# Nanobody substitutions against a LuxR family regulator

The target was a two-component transcriptional regulator of the LuxR family from Bacteroidota.

Target sequence: MKRIIIADDHSFIRLGIIQILKDEYPTVEITEVGDGESLIKTVIQQDFDLVITDLEMPGRSGLDALVQIKLIKPSLPVLVLSIYTEELYAVRVLKAGASG

Starting nanobody, numbered sequentially along the chain: QVQLVESGGGLVQPGGSLRLSCAASGSISGLIATGWYRQAPGKQRELVAHIMVRGSTNYADSVKGRFTISRDNAKNTVYLQMNSLKPEDTAVYYCNEIKGTPVAGFHLLAEEDISWGQGTQVTVSS

Co-folded model of the target and the binder:
Amino acid sequence: MKRIIIADDHSFIRLGIIQILKDEYPTVEITEVGDGESLIKTVIQQDFDLVITDLEMPGRSGLDALVQIKLIKPSLPVLVLSIYTEELYAVRVLKAGASG
Amino acid sequence: QVQLVESGGGLVQPGGSLRLSCAASGSISGLIATGWYRQAPGKQRELVAHIMVRGSTNYADSVKGRFTISRDNAKNTVYLQMNSLKPEDTAVYYCNEIKGTPVAGFHLLAEEDISWGQGTQVTVSS
């Protein structure tokens, strides 16, 4: 069972990513957060197989959140959303990497 | 062999200034951001400032208005200008760079895609 945390303050983008993940991994457990501070807190308290994060979130910098997560859990893979208009294609690439 | 080399640290009086430099020997391919972190004894490493490859900057609240991060792409060097220094700024300052593999609107970060310098000591005391 995959446990994935998604950090993004754009609710439609999160919904799209979550739907694709559930279609490919029907038993996936998805946790959603909307800011960097919540992301760090949740990653400290729980174990995940993948972090998906945007760097432009309100409050604590998403970039700093990513750095702090890597300091605490260096082996935890992180996928950074760079271009919103290609998010569906990017999720397909993520699925291919996660399957390998 | 050396990817990130910090310089410019030292001992300074309160109210003084220092300029830190971090020279990277690698290519900027895949670069997402560079930045400065600091770690005081007994504390966790904390953000000071970062600069995205496209130029946007972010600062910790404790340094806003006093510190300025900048980047010289031709020299592959990031700088931290530290003004109005206070004793609480005393720490080892580390530069980092964050690279990823661009994949269709994502950057995929592997375990070693955050590189750190060895650190430079900044001490602010009378």

All structures and outcomes here were computed rather than measured, and real binding may differ.

## CDR3 and the neighbouring loops

Round 1 made N96R + I114Y in CDR3, where N96 had grazed target V67 and I114 had rested against V67 and K70 on a target helix. The pair was predicted to impair binding. No reliable pose emerged, so crowding by the larger side chains was only a possible explanation, and the starting design remained the parent sequence.

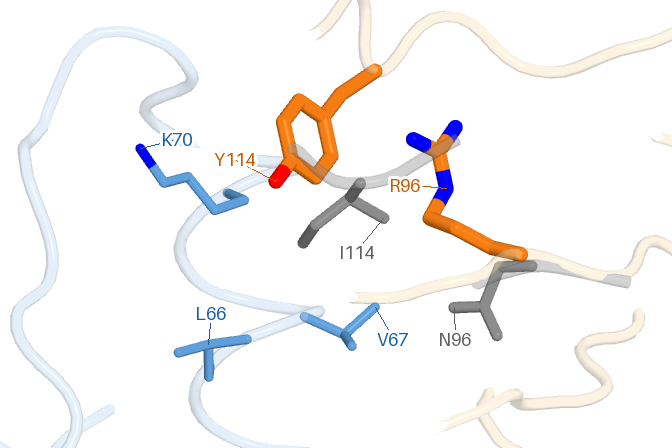
N96R + I114Y overlaid on the earlier pose, with old side chains gray, new ones orange and target L66, V67 and K70 blue. In every panel, a dashed line is a polar contact in that particular model; the text goes by what most predictions agree on, which may be fewer bonds.

Round 2 tried G105L at a CDR3 glycine whose backbone hydrogen-bonded to target S82. Computed binding stayed about level, and the substitution was not kept. Leucine preserved those bonds and reached target I83, but the pose shifted and binder F106 left target A90, perhaps cancelling the benefit.

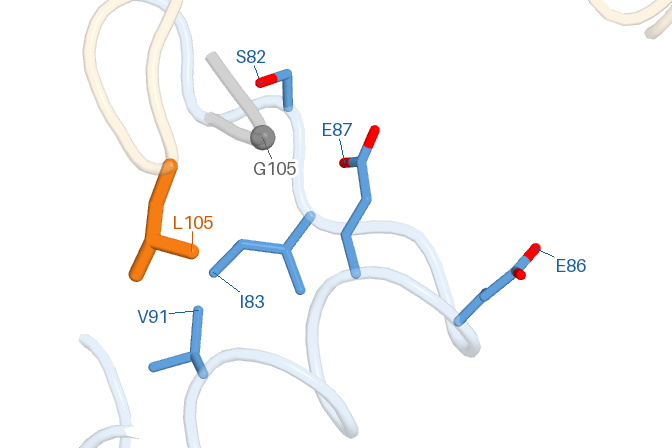
G105L beside target S82 and I83.

Round 3 combined A33Q + E111H. In CDR1, A33 had sat against target L63, while E111 in CDR3 had leaned on target P74. The result was a large predicted loss, with no dependable pose. Glutamine may have been too big for the space beside L63, although neither substitution was tested alone.

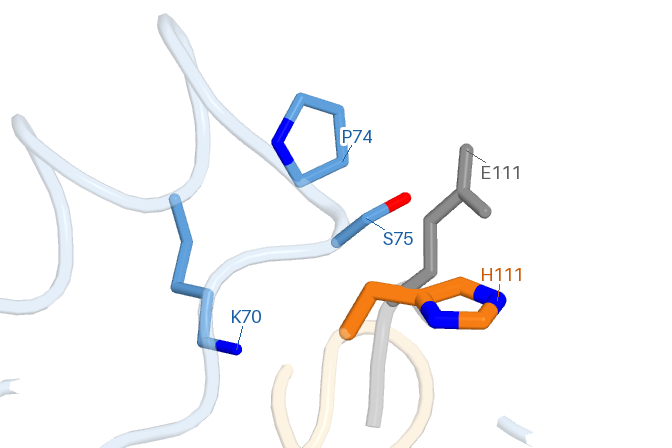
E111H near target K70, P74 and S75.

Round 4 introduced N58H + F106W + I114Y. N58 in CDR2 had brushed target S61, F106 had nestled against target L79, L81 and A90, and I114 had met target V67 and K70. Computed binding went down, and the binder could not be placed confidently. Both variants carrying I114Y had now fared worse, which cast suspicion on tyrosine there without isolating its effect.

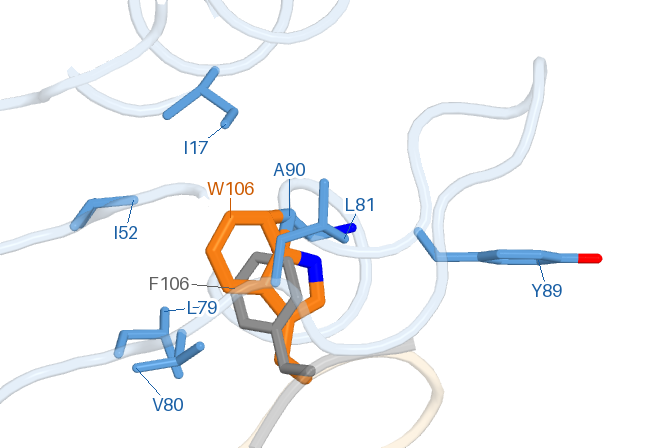
F106W among target L79, L81, Y89 and A90.

Round 5 made I32S + H50R + G105R. I32 in CDR1 had lightly touched target L55, H50 in CDR2 had hydrogen-bonded to target S61 and lain against S61 and L63, and G105 had bonded to target S82. The set was predicted to diminish binding sharply. No trustworthy pose resulted, but replacing a compact, hydrogen-bonding histidine with a long, charged arginine was one plausible cause.

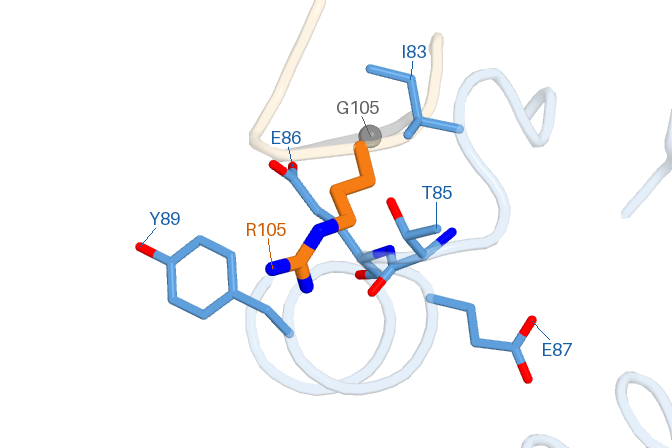
G105R overlaid on the earlier pose, near target I83, E86 and E87.

Round 6 paired G105N + L109K. G105 had held target S82 through its backbone, while L109 had contacted target L66 and V80 and shared a backbone hydrogen bond with V78. The pair was predicted to be neutral and was not retained. In a shifted pose, N105 had no stable contact and K109 only skimmed target L79 and V80. Binder F106 and H107 lost strand contacts, while I114 gained target L66. The contacts did not explain why this cost so little.

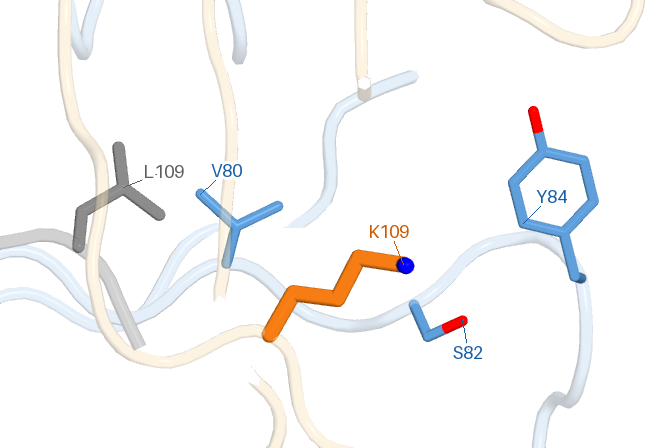
L109K near target V80, S82 and Y84, with the old binder overlaid on the new pose.

## CDR3 along the target strand

Round 7 tested R54N + E111P. R54 in CDR2 had lacked a steady partner, and E111 had rested on target P74. Computed binding went up, making this the parent sequence. N54 grazed target E56 and Y84, and P111 settled against target L66, V78 and V80.

The loop also changed its alignment along the target. Binder H107 and L109 formed backbone bonds with target S82 and V80, respectively, and L108 reached target L81. Binder G105 lost its backbone pairing with S82, F106 left target L79, and I98 left target V67. Proline probably suited the hydrophobic patch better than glutamate, though R54N may have contributed.

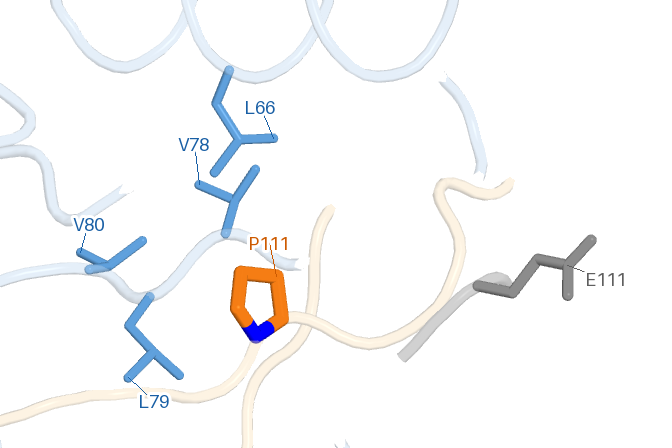
E111P by target L66, V78 and V80, with the old binder overlaid on the new pose.

Round 8 applied V53Y + N96S + P102R. V53 in CDR2 had been in slight contact with target L88, as had N96 with target V67, and P102 in CDR3 had lain against target L94. The combination was predicted to be strongly deleterious and gave no reliable pose. Extra bulk at 53 or the loss of a loop-shaping proline could have been responsible.

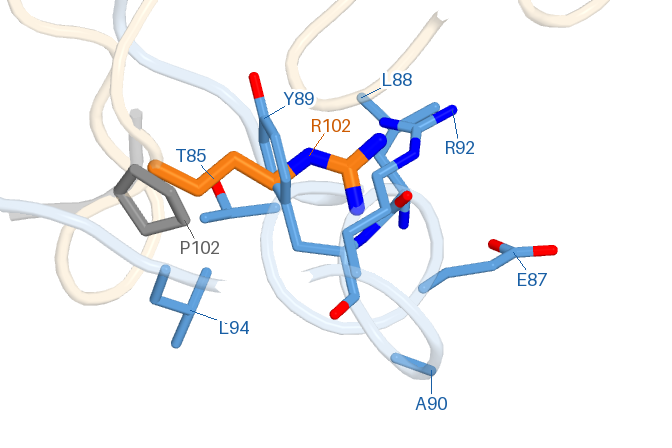
P102R overlaid on the earlier pose, near target Y89, R92 and L94.

Round 9 made E112G at a CDR3 position with no stable target contact. It was predicted to impair binding. Glycine found no partner either, but the loop slid back toward its starting alignment, undoing the new contacts of binder H107, L108 and L109. Added flexibility may have unsettled the loop even from outside the contact surface.

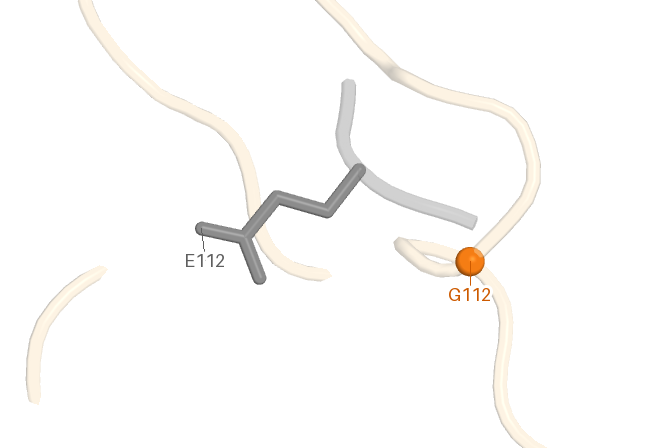
E112G with the old binder overlaid on the new pose and no target residue close enough to draw.

Round 10 tried P111L, replacing the proline that lay against target L66, V78 and V80. This brought a predicted gain and was carried forward. L111 contacted target L66, K70 and V78 and made a backbone hydrogen bond with V78, while binder I98 regained target V67. Unlike proline, leucine has a backbone NH, so it probably extended the strand pairing while still covering the hydrophobic patch.

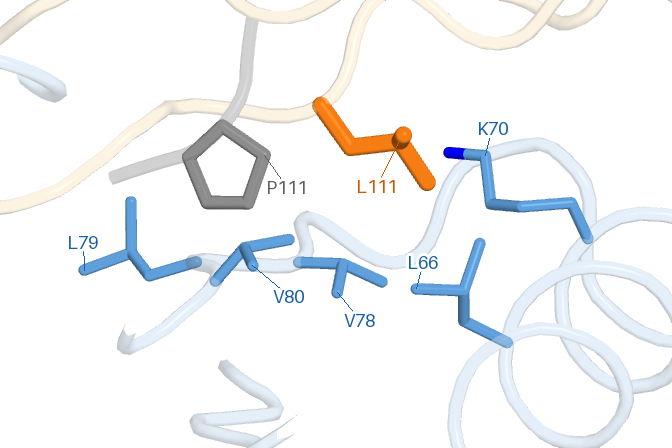
P111L against target L66, K70 and V78.

Round 11 combined H107F + L108H. In this parent sequence, H107 had only loosely touched target V80, S82, I83 and Y84, whereas L108 had pressed on target L81 and A90. Computed binding went down. The pose moved, leaving both new residues with only glancing contacts around target V80 and S82. Polar histidine was probably a poor substitute for leucine on that nonpolar surface.

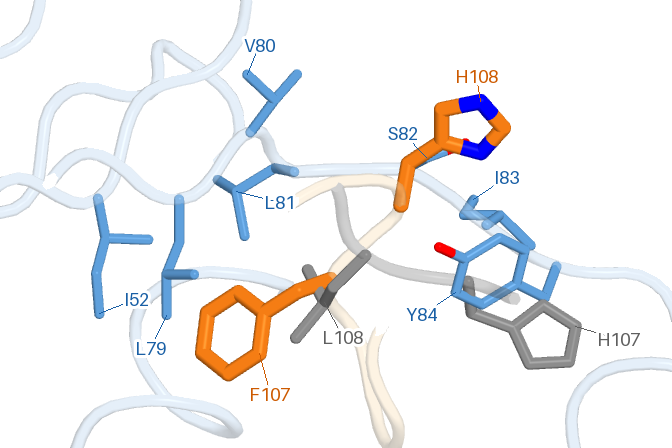
H107F + L108H along target V80, L81 and S82.

Round 12 took H107F alone, again replacing the histidine that hovered near target V80 and S82 to Y84. No real change in binding was predicted, and the parent sequence stood. F107 bonded to S82 backbone to backbone, which requires no particular side chain. This pointed to L108H as the likelier cause of the preceding loss.

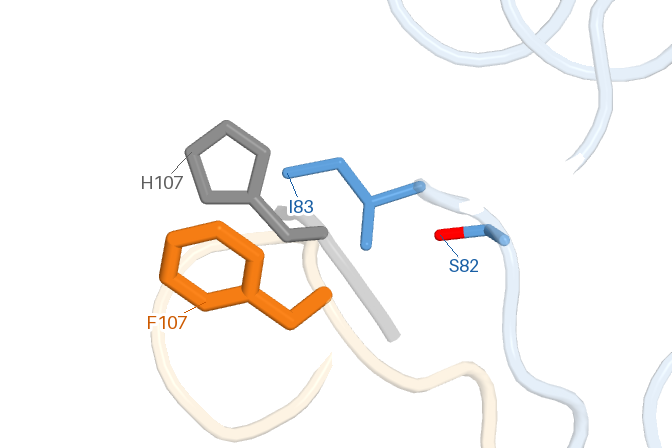
H107F beside target S82 and I83, with the old binder overlaid on the new pose.

Round 13 made G100V + A104G + G105L in CDR3. Neither glycine had held a steady contact, and A104 had just reached target Y89 and V93. The trio was predicted to boost binding and became the parent sequence. In an adjusted pose, V100 met target V80, and binder H107 gained a hydrogen bond to the backbone of target S82. G104 and L105 had no lasting contacts. Valine's hydrophobic contact was a plausible reason, but it could not be separated from changes in loop shape.

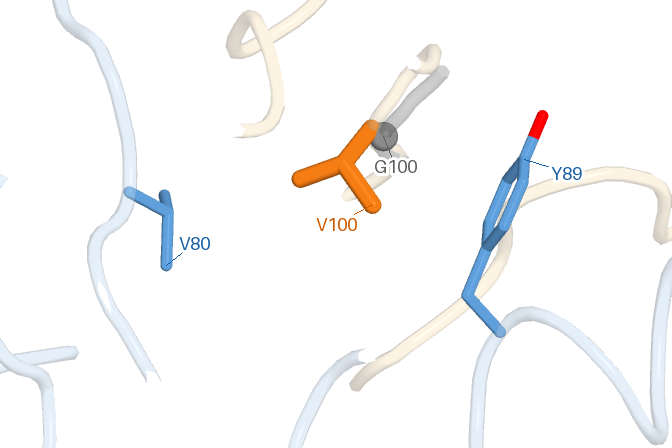
G100V near target V80 and Y89, with the old binder overlaid on the new pose.

Round 14 introduced G30I + V103L + H107F. G30 in CDR1 had made no consistent contact, V103 had grazed target L79, and H107 had bonded to target S82 through both backbone and side chain. A predicted loss followed. I30 and L103 reached target Y89 and L79, respectively, but F107 kept only the backbone bond. As the pose shifted, binder H50 lost its bond to target S61 and V100 left target V80. Histidine may have mattered more than in round 12, now that it made a bond phenylalanine could not.

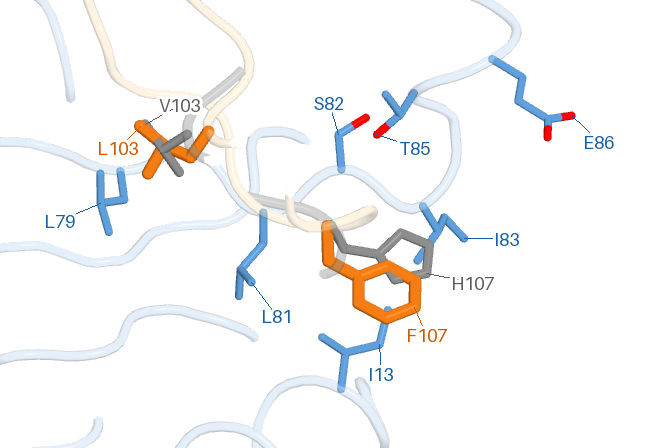
V103L + H107F near target L79, L81 and S82.

Round 15 paired L31W + L108D. L31 in CDR1 had brushed target R92, and L108 had lain across target L79 and L81. Computed binding fell steeply. W31 found no steady partner, and D108 traded the hydrophobic contacts for a backbone bond to target S82. In the altered pose, binder H107 lost its S82 bonds and Y37 its packing on target D64, although I114 reached target L66. Together with round 11, this suggested that position 108 needed a nonpolar side chain.

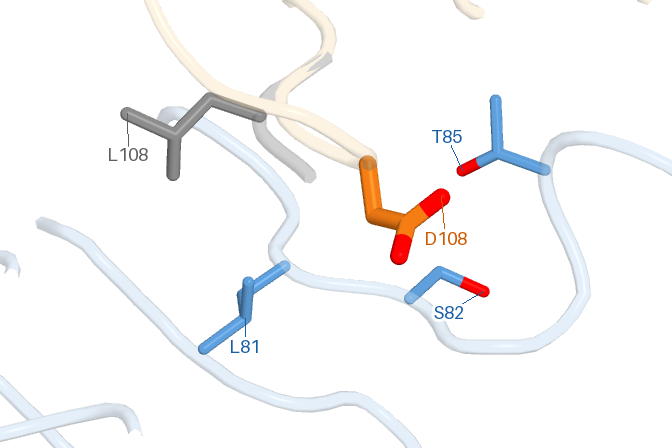
L108D near target L81, S82 and T85, with the old binder overlaid on the new pose.

Round 16 tested N54R + L111S. N54 had rested on target L88, while L111 had covered target L66, K70 and V78 and bonded to the V78 backbone. The pair was predicted to diminish binding. R54 moved onto target Y84, S111 only skimmed target K70 and P74, and the shift cost binder H107 its side-chain bond to target S82. Serine was probably too small and polar for the patch, though N54R was not ruled out.

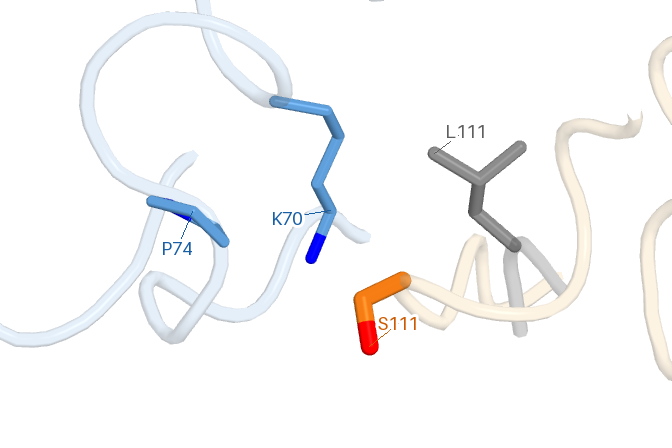
L111S near target K70 and P74, with the old binder overlaid on the new pose.

Round 17 made L111E alone, exchanging the leucine on target L66, K70 and V78 for the starting residue. The predicted loss was large. Glutamate returned to target P74, and the loop slipped toward its original alignment. Binder H107 paired with target V80 instead of S82, F106 went back to target L79 and L81, and V100 lost its contact. A hydrophobic residue at 111 thus appeared to anchor the whole loop, whereas a charge would be costly to bury there.

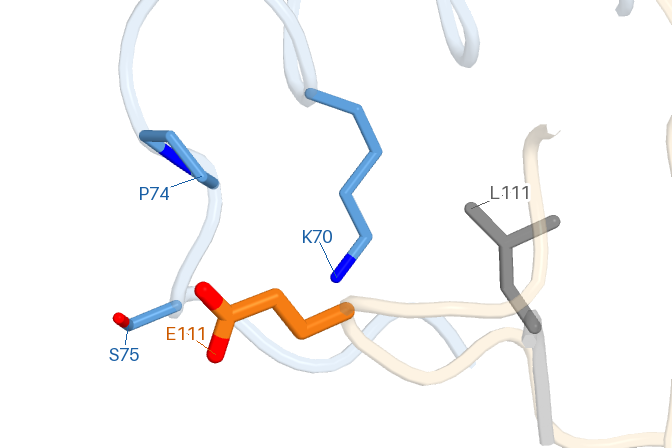
L111E near target K70, P74 and S75, with the old binder overlaid on the new pose.

## CDR1 and CDR2 near target R92

Round 18 tried I28T + S29L in CDR1, where I28 and S29 had faintly touched target R92 and A96, respectively. Computed binding was essentially unchanged, and neither was kept. T28 made a backbone hydrogen bond to R92 and L29 grazed the same residue, but binder V100 lost target V80. These small changes may have offset each other.

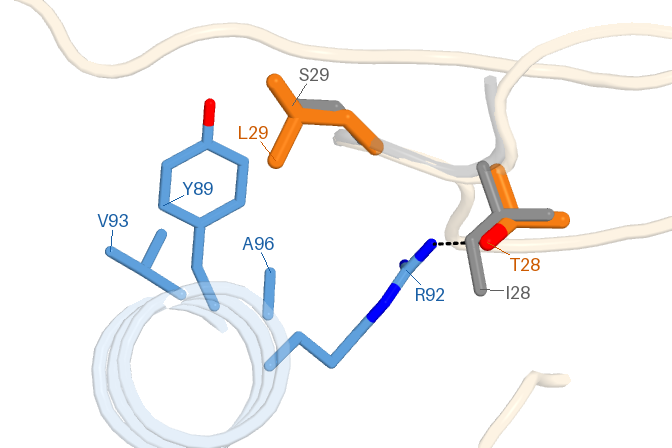
I28T + S29L near target R92 and A96.

Round 19 combined V53L + N58H + V100L. V53 had sat against target L88 and R92, N58 had brushed target S61, and V100 had contacted target V80. The set was predicted to be neutral, leaving the parent sequence in place. L53 lost its contacts, H58 settled on S61, and L100 kept V80. Position 100 seemed to accept either aliphatic residue, while the other changes perhaps balanced out.

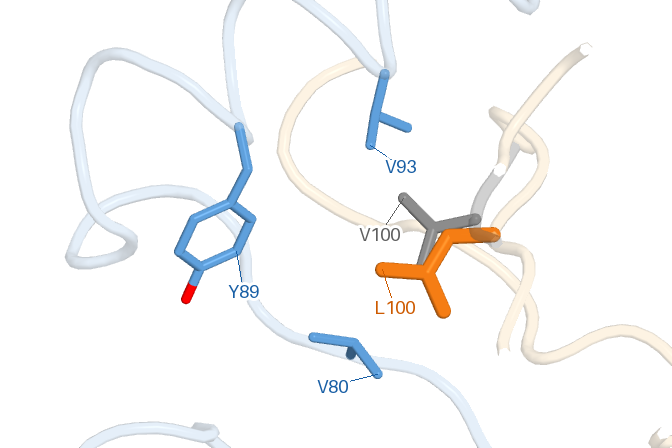
V100L near target V80, Y89 and V93.

## The whole interface

The best design came from round 13 and carried R54N + G100V + A104G + G105L + E111L relative to the start. Its predicted binding was far better than the starting design's, although the modelled interface was only moderately confident.

Final sequence: QVQLVESGGGLVQPGGSLRLSCAASGSISGLIATGWYRQAPGKQRELVAHIMVNGSTNYADSVKGRFTISRDNAKNTVYLQMNSLKPEDTAVYYCNEIKVTPVGLFHLLALEDISWGQGTQVTVSS

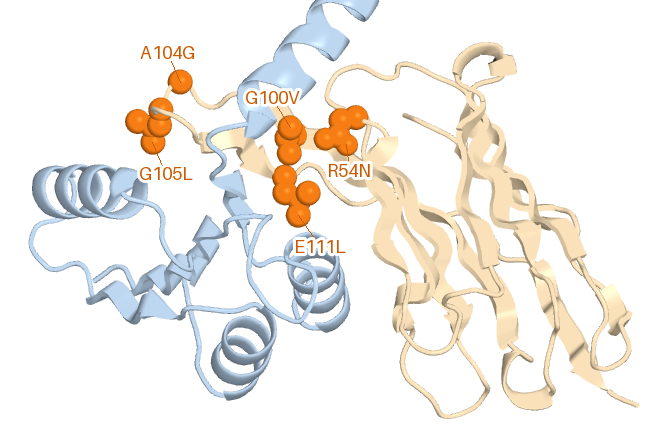
The final complex, with the target pale blue, the binder pale orange and side chains that differ from the start as orange spheres.

The predictions favored a CDR3 that paired its backbone with the target's, with binder positions 107, 109 and 111 opposite target S82, V80 and V78. The clearest preference was for leucine at 111, against target L66, K70 and V78. Less directly, they supported leucine at 108 over target L79 and L81, valine or leucine at 100 on target V80, and histidine at 107 where its side chain could bond to S82.

On the target helix from L63 to L71, the modelled interface rested on nonpolar contacts from binder A33, L47, I98, I114 and W116. Binder Y37, R45 and H50 added hydrogen bonds to target D64, Q68 and S61, and binder V53 and N54 met target L88. The framework contacts were never varied.

The predictions disfavored charged or small polar residues at binder position 111, polar residues at 108 and glycine at 112. Larger side chains at 33, 50 and 114 also accompanied predicted losses, though only in combination with other substitutions.